User: What is the target, and where on it does the binder sit?

Advisor: The target is a beta-lactamase hydrolase domain-containing protein from an unclassified Rhizobium, possibly just one domain of it. The site takes in a short helix, neighboring strands and several loops. Everything said here about binding, structures and outcomes alike, comes from computed predictions rather than measurements.

User: The binder is a nanobody, and numbering runs sequentially along each chain.

Target: MHQIDTNYFVSGQISAEQLAALKDAGFSAVCCMRPDGEGFGQTPFAEIEAAAKALGMKAYYLPVAGGSVPMQHASTLKALLRAEKGKILGYCASGNRSSMLYQLARQAAA

Starting nanobody: QVQLVESGGGLVQVGGSLRLSCVVSGSTFEGIDIGWYRQAPGKRREMVADIMGEDFPLYAGSVKGRFTISRDNAKKTSYLQMNNVKPEDTGVYYCRLTDDNTYWGQGTQVTVSS

Modelled complex:
Amino acid sequence: MHQIDTNYFVSGQISAEQLAALKDAGFSAVCCMRPDGEGFGQTPFAEIEAAAKALGMKAYYLPVAGGSVPMQHASTLKALLRAEKGKILGYCASGNRSSMLYQLARQAAA
Amino acid sequence: QVQLVESGGGLVQVGGSLRLSCVVSGSTFEGIDIGWYRQAPGKRREMVADIMGEDFPLYAGSVKGRFTISRDNAKKTSYLQMNNVKPEDTGVYYCRLTDDNTYWGQGTQVTVSS
């Protein structure tokens, strides 16, 4: 897990079972940037979303596949970064796509 | 092929200690998330401890201060040190490795007796 900015962190794939501990560490939102079905044994976003709801955390599905990063996802992340009071975890397989989306979000028009 | 082999489970008395090991083969290990999960009969599997990358440990609230997760990259091994065990720590303990794929071990039984 790497801190990218004051409130934005990136990681590889997470599980639903980790969310309670993430909340205790000050995270209020998770952003899935990994398309469902990408890896063997990958936790589906629906399980992350359900576990987040049960804990009062927010979960967002902003998948990044292939070589292009959707600008709409960058705009959504930018709005989230401005609205969330807690820490935000962006995750994919390794965190690299989540870092790229953050850089694009910083450049996105408000 | 990736294999995760847990060992060190068994019977332990309340207040005692036990050390679990998970040896990983067939994969790179350094920088990859490694963790310990447990399941008691009739309950959902729950996270016990996890190392996100090299140096970000997470603990379930129920084990914080009693259990310690560690990793040895040279041996491709994760350890779970279980201290001051309680009856609710009884269950099958699974090792989990997560990179592009998620892999589970077969589990090792821990039974806490009074």
């Amino acid at each position: 897990m790497h801190q990218i900015d004051t409130n934005y962190f990136v990681s590889g794939q997470i599980s639903a079972e980790q969310l309670a501990a993430l909340k205790d560490a000050g995270f209020s939102a998770v952003c899935c940037m990994r398309p469902d079905g990408e890896g063997f044994g990958q936790t589906p976003f629906a399980e992350i979303e359900a576990a987040a709801k049960a804990l009062g955390m927010k979960a967002y599905y902003l998948p990044v596949a292939g070589g292009s990063v959707p600008m709409q996802h960058a705009s959504t992340l930018k709005a989230l970064l401005r609205a969330e009071k807690g820490k935000i975890l962006g995750y994919c397989a390794s965190g690299n796509r989540s870092s790229m989306l953050y850089q694009l979000a910083r450049q996105a028009a408000a | 092929q990736v294999q995760l082999v847990e060992s060190g489970g068994g019977l332990v008395q309340v207040g005692g200690s036990l050390r679990l090991s998970c040896v990983v083969s067939g994969s790179t290990f350094e920088g990859i998330d490694i963790g310990w999960y447990r399941q008691a009969p009739g309950k959902r599997r729950e996270m016990v401890a996890d190392i996100m990358g090299e140096d970000f440990p997470l603990y379930a609230g129920s084990v914080k201060g009693r259990f310690t997760i560690s990793r040895d990259n040279a041996k491709k091994t994760s350890y779970l040190q279980m201290n001051n065990v309680k009856p609710e720590d009884t269950g099958v303990y699974y090792c989990r490795l997560t990179d592009d794929n998620t892999y589970w071990g077969q589990g090792t039984q821990v039974t806490v007796s009074s």

How do they meet?

Advisor: The nanobody's framework residues Y37 and M47 lie against the target helix around E17. In CDR2, D50 hydrogen-bonds to target Q18, L58 rests on the same helix, and M52 and F56 cover target M1. In CDR3, R96 hydrogen-bonds to target S15, T98 touches target Q13, and residues 100 to 102 reach the target loop carrying R34, F40 and G41. Each mutant is compared with the current lead, initially this design.

User: What does the nanobody mutation N101W do?

Advisor: It is strongly disfavored by the calculation. In CDR3, N101 lies against target F40 and hydrogen-bonds to its backbone, while the tryptophan mutant has no reliable pose. The large ring probably cannot reproduce the small amide's fit.

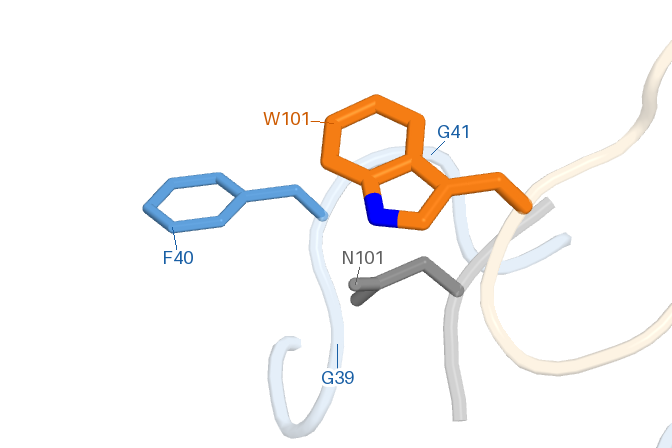
N101W beside target G39, F40 and G41, with the old side chain gray, the new one orange and target residues blue. Only one of the repeated predictions is pictured each time, with dashes for its possible hydrogen bonds; some don't hold up in repeat predictions, and the text doesn't count them.

User: What about L58D, in CDR2?

Advisor: The calculation strongly disfavors it. L58 covers target Q18, A21 and L22, and with aspartate the complex cannot be modelled confidently. Burying a charge on this largely nonpolar helix face is likely costly.

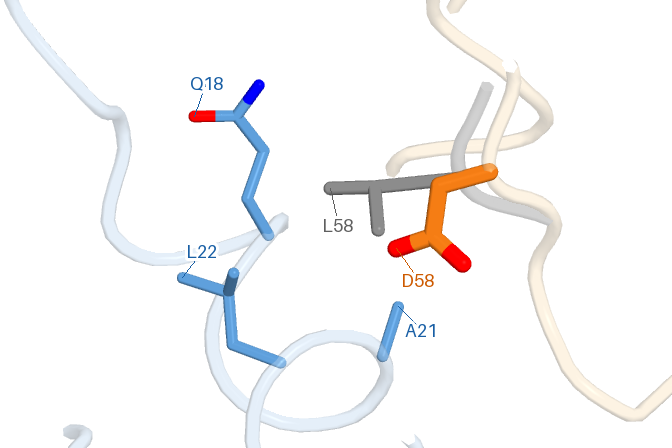
L58D, overlaid on the earlier design's pose, with target Q18, A21 and L22.

User: And N101I?

Advisor: This mutant is disfavored. Isoleucine has no side-chain hydrogen-bonding group and makes no lasting contact in place of those with target F40. Elsewhere, the nanobody's F56 gains target A25 and F27, but Y37 loses target S15 and E17, and M47 also loses E17, suggesting that the binder shifts.

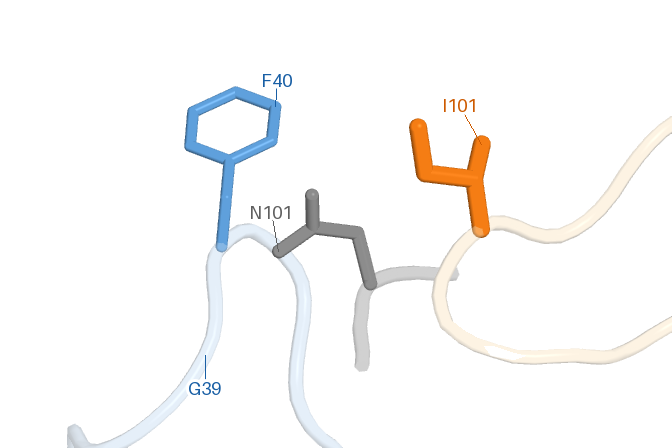
N101I with target G39 and F40.

User: How does N101P fare?

Advisor: It is heavily disfavored, and no dependable pose emerges. Proline restricts the backbone and cannot donate a hydrogen bond to target F40. All three replacements remove the amide, which seems to matter in the starting design, still the current lead.

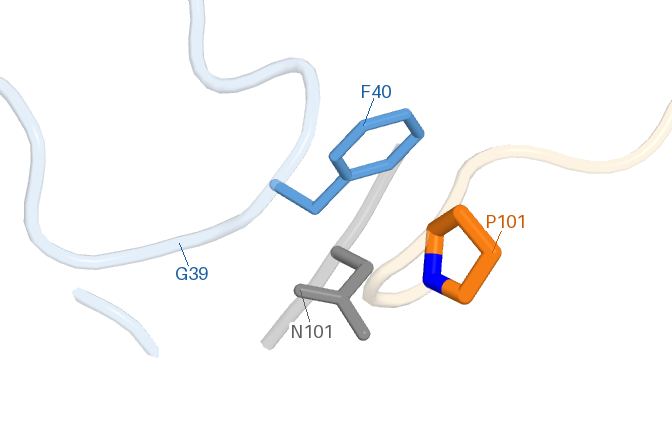
N101P with target G39 and F40.

User: What happens with T102F?

Advisor: The calculation strongly favors it, and it becomes the current lead. In CDR3, T102 touched target G41 and shared a backbone hydrogen bond with F40; phenylalanine lies against target Q13 and S15 instead. Meanwhile, the nanobody's M47 gains target A21 and F56 gains target F9 and F27, though Y37 loses its hydrogen bond to S15. The broad ring may seat the whole binder better.

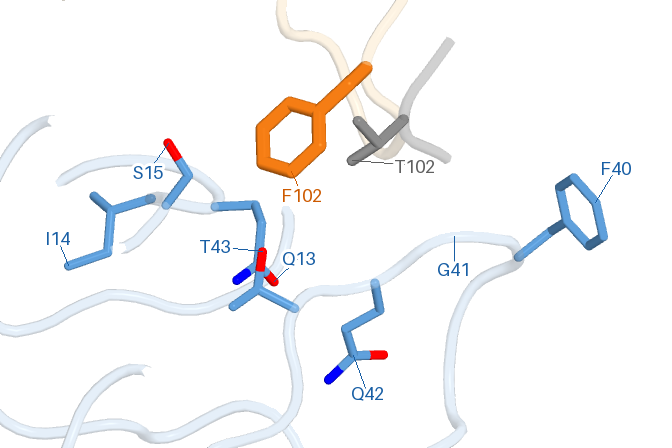
T102F with target Q13, I14, S15 and F40 through T43.

User: What does F56V do?

Advisor: It is strongly disfavored. F56, in CDR2, now nestles against target M1, F9 and F27, whereas the valine mutant cannot be placed with confidence. Valine is probably too short to span this hydrophobic cluster.

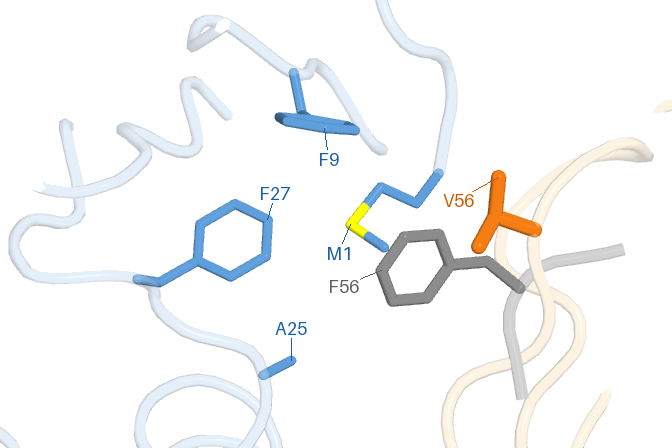
F56V with target M1, F9, A25 and F27.

User: And L58Q?

Advisor: The calculation comes out heavily against it. Leucine sits on target A21 and L22 in the current lead, and glutamine leaves the pose uncertain. Even an uncharged polar group appears ill suited to these nonpolar side chains.

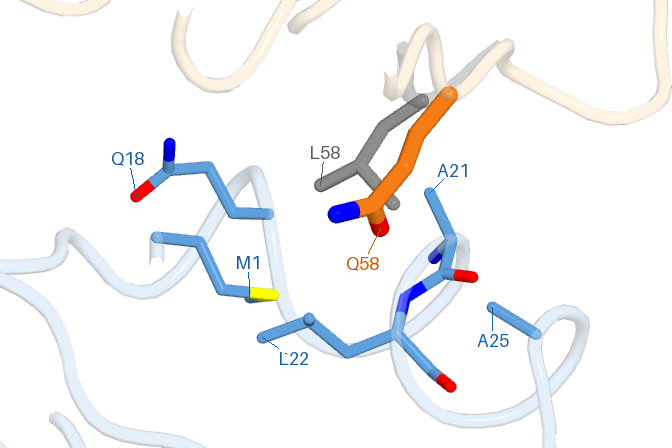
L58Q, overlaid on the earlier design's pose, with target M1, Q18, A21, L22 and A25.

User: How about P57I?

Advisor: This mutation is favored and joins T102F in the current lead. Neither proline nor isoleucine at this CDR2 position makes steady contact with the target, so contacts do not explain the gain. Releasing proline's backbone constraint might help the neighboring F56 and L58 settle.

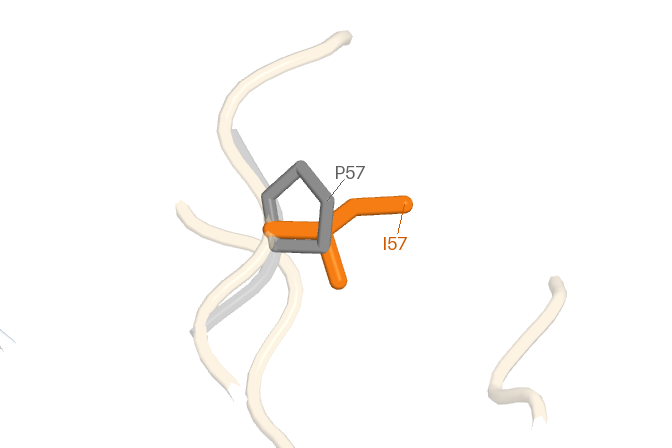
P57I, with no target residue close enough to be drawn.

User: What comes of F56M?

Advisor: It is strongly disfavored by the calculation. Methionine still reaches target M1 and F27 but misses F9. Together with the valine result, this suggests that being hydrophobic is not enough, and that the ring's size and rigid shape matter.

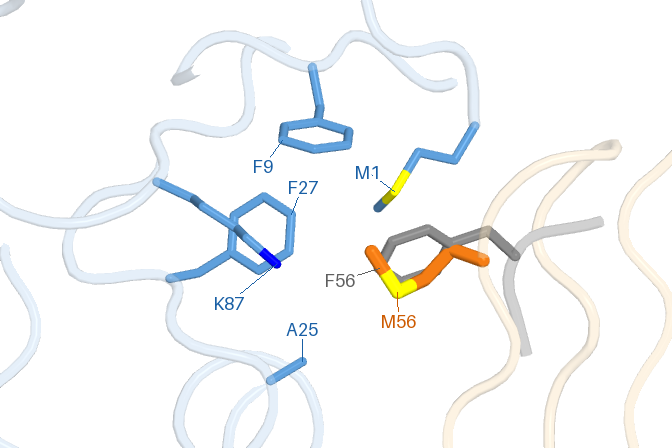
F56M with target M1, F9, A25, F27 and K87.

User: And T98D, in CDR3?

Advisor: The calculation disfavors it. Threonine rests against target Q13, while aspartate only grazes target Q18, and the nanobody's D100 loses its backbone hydrogen bond to target R34. A second negative charge so near D100 may displace the loop.

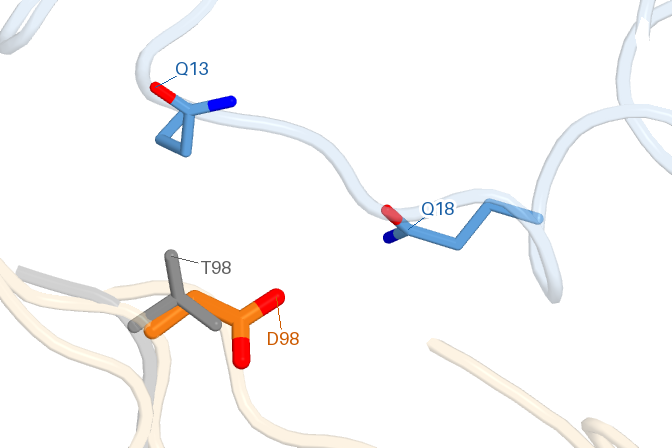
T98D with target Q13 and Q18.

User: What does L58I do?

Advisor: It is neither favored nor disfavored, so the current lead keeps leucine. Isoleucine covers target A21 and L22 just as leucine does. This patch seems to accept either branching pattern in a nonpolar side chain of that size.

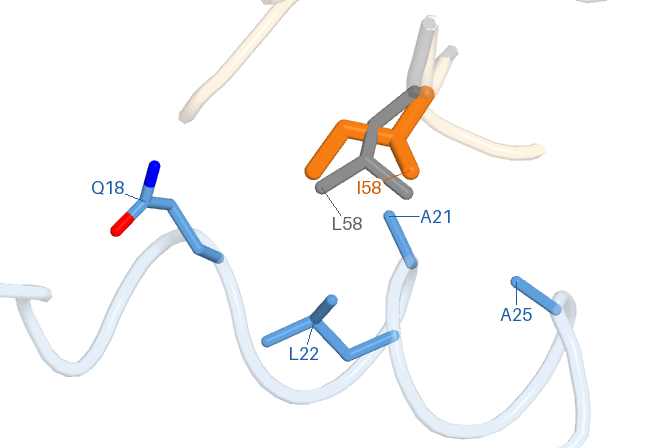
L58I with target Q18, A21, L22 and A25.

User: How does D100R turn out?

Advisor: It is favored by the calculation and is carried forward with T102F and P57I. This CDR3 position keeps its backbone hydrogen bond to target R34, and the longer side chain adds contact with target A93. That reach may account for the gain, although it brings a positive charge close to the target's own R97.

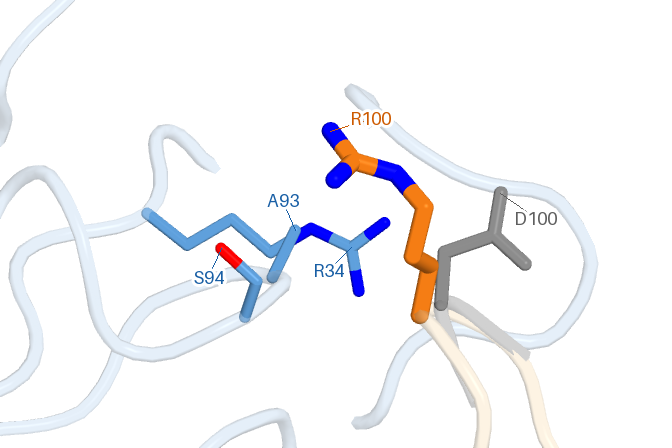
D100R with target R34, A93 and S94.

User: What about L58S?

Advisor: Serine is heavily disfavored. Leucine's contacts with target A21 and L22 give way to an unreliable pose, presumably because a small hydroxyl side chain covers little of that nonpolar surface.

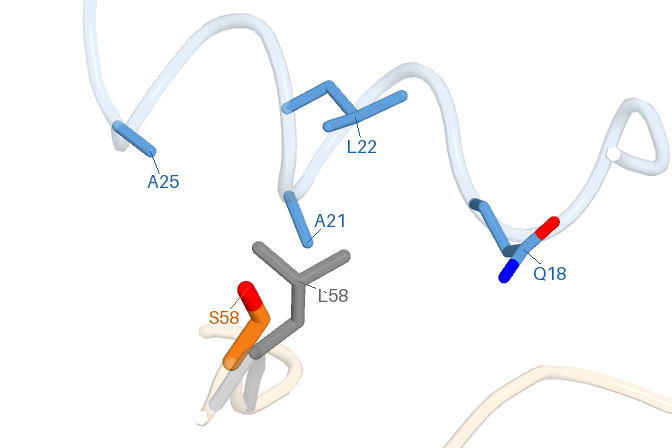
L58S, overlaid on the earlier design's pose, with target Q18, A21, L22 and A25.

User: And L58N?

Advisor: The calculation strongly disfavors it, again without a convincing pose. Asparagine is close to leucine in size, so polarity against target A21 and L22 is the likelier problem. That reading also fits aspartate, glutamine, serine and the tolerated isoleucine.

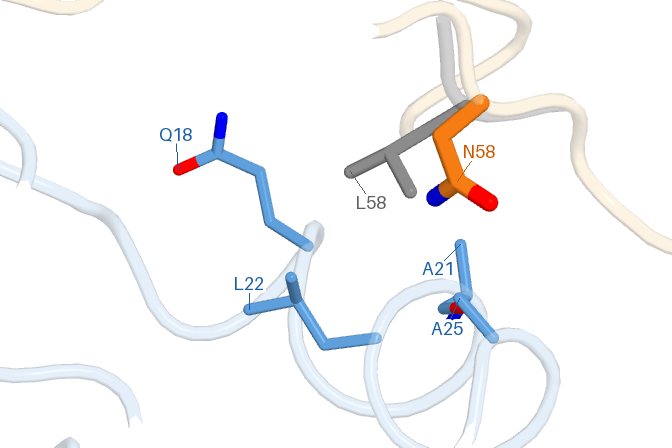
L58N, overlaid on the earlier design's pose, with target Q18, A21, L22 and A25.

User: What happens with R100F?

Advisor: This mutant is strongly disfavored. Arginine touches target A93 and bonds through its backbone to target R34, but phenylalanine yields no trustworthy pose, despite removing the like charge near target R97. Since both aspartate and arginine are accommodated, this polar spot may be a poor home for a rigid hydrophobic ring.

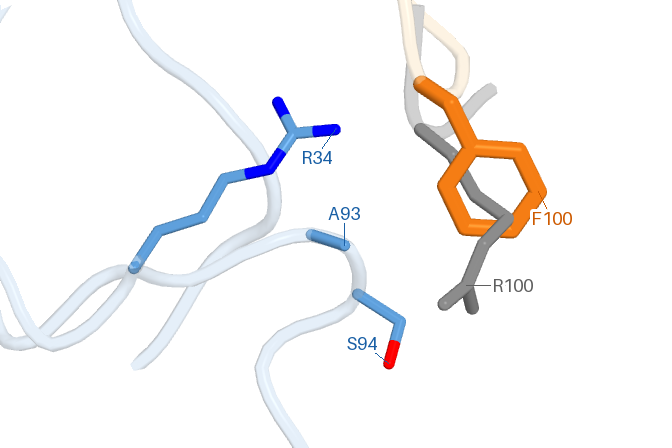
R100F with target R34, A93 and S94.

User: How does D50G fare?

Advisor: The calculation weighs heavily against it. D50 hydrogen-bonds to target Q18, and with glycine the binder finds no well-defined placement. Removing the side chain eliminates that bond and may also loosen the base of CDR2.

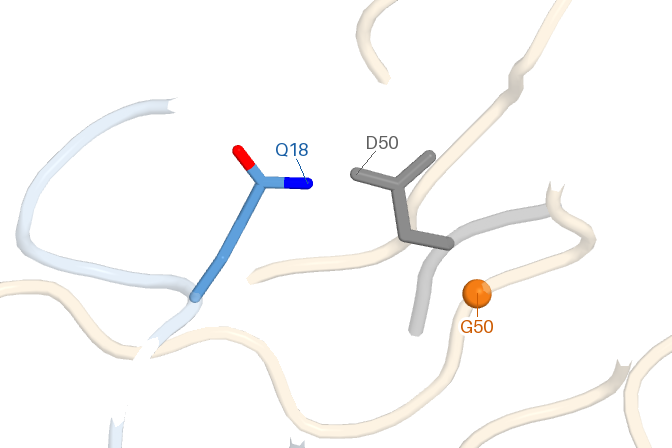
D50G with target Q18.

User: And M52W?

Advisor: It is strongly disfavored. M52, in CDR2, lies against target M1 and shares a backbone hydrogen bond with it, while the tryptophan mutant cannot be positioned reliably. The bulky ring may crowd the site and prevent the backbones from meeting.

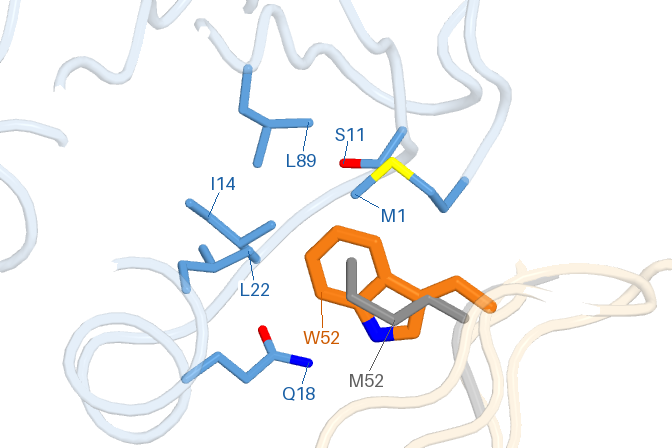
M52W with target M1, S11, I14, Q18, L22 and L89.

User: Which design comes out best overall?

Advisor: The one carrying P57I, D100R and T102F. The calculation strongly favors it over the start, and its interface is predicted with confidence.

Final nanobody: QVQLVESGGGLVQVGGSLRLSCVVSGSTFEGIDIGWYRQAPGKRREMVADIMGEDFILYAGSVKGRFTISRDNAKKTSYLQMNNVKPEDTGVYYCRLTDRNFYWGQGTQVTVSS

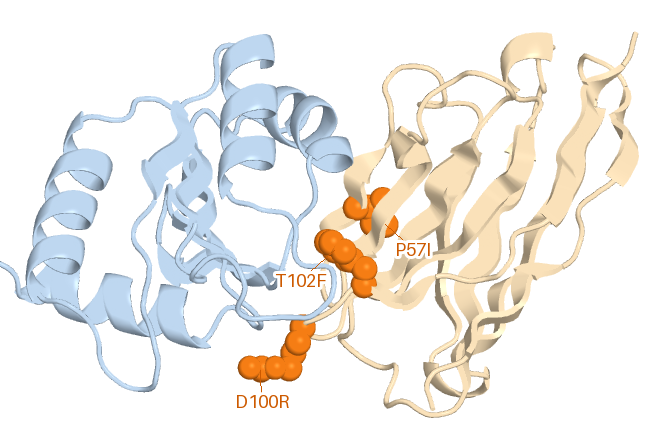
The final complex, with the target pale blue, the binder pale orange and the side chains that differ from the start as orange spheres.

User: What does this target want from a binder?

Advisor: The predictions favor nonpolar cover from CDR2: phenylalanine at 56 against target M1 and F27, leucine or isoleucine at 58 on target A21 and L22, and methionine at 52 beside target M1. Isoleucine is preferred to proline at 57, without touching the target. Polar anchoring comes from the nanobody's D50, bonded to target Q18, and R96, bonded to target S15 and Q18. R96 is untested by mutation, as are Y37 and M47, which rest on the target helix.

In CDR3, the predictions favor phenylalanine at 102 along target Q13, I14 and S15, threonine at 98 against Q13, and a long, flexible arginine at 100 reaching target A93. Asparagine is preferred at 101 in the starting design, though it has no steady contact in the final one.

They argue against polar or charged residues at 58, valine or methionine at 56, glycine at 50, aspartate at 98, proline or isoleucine at 101, and the bulky aromatics tried at 52, 100 and 101.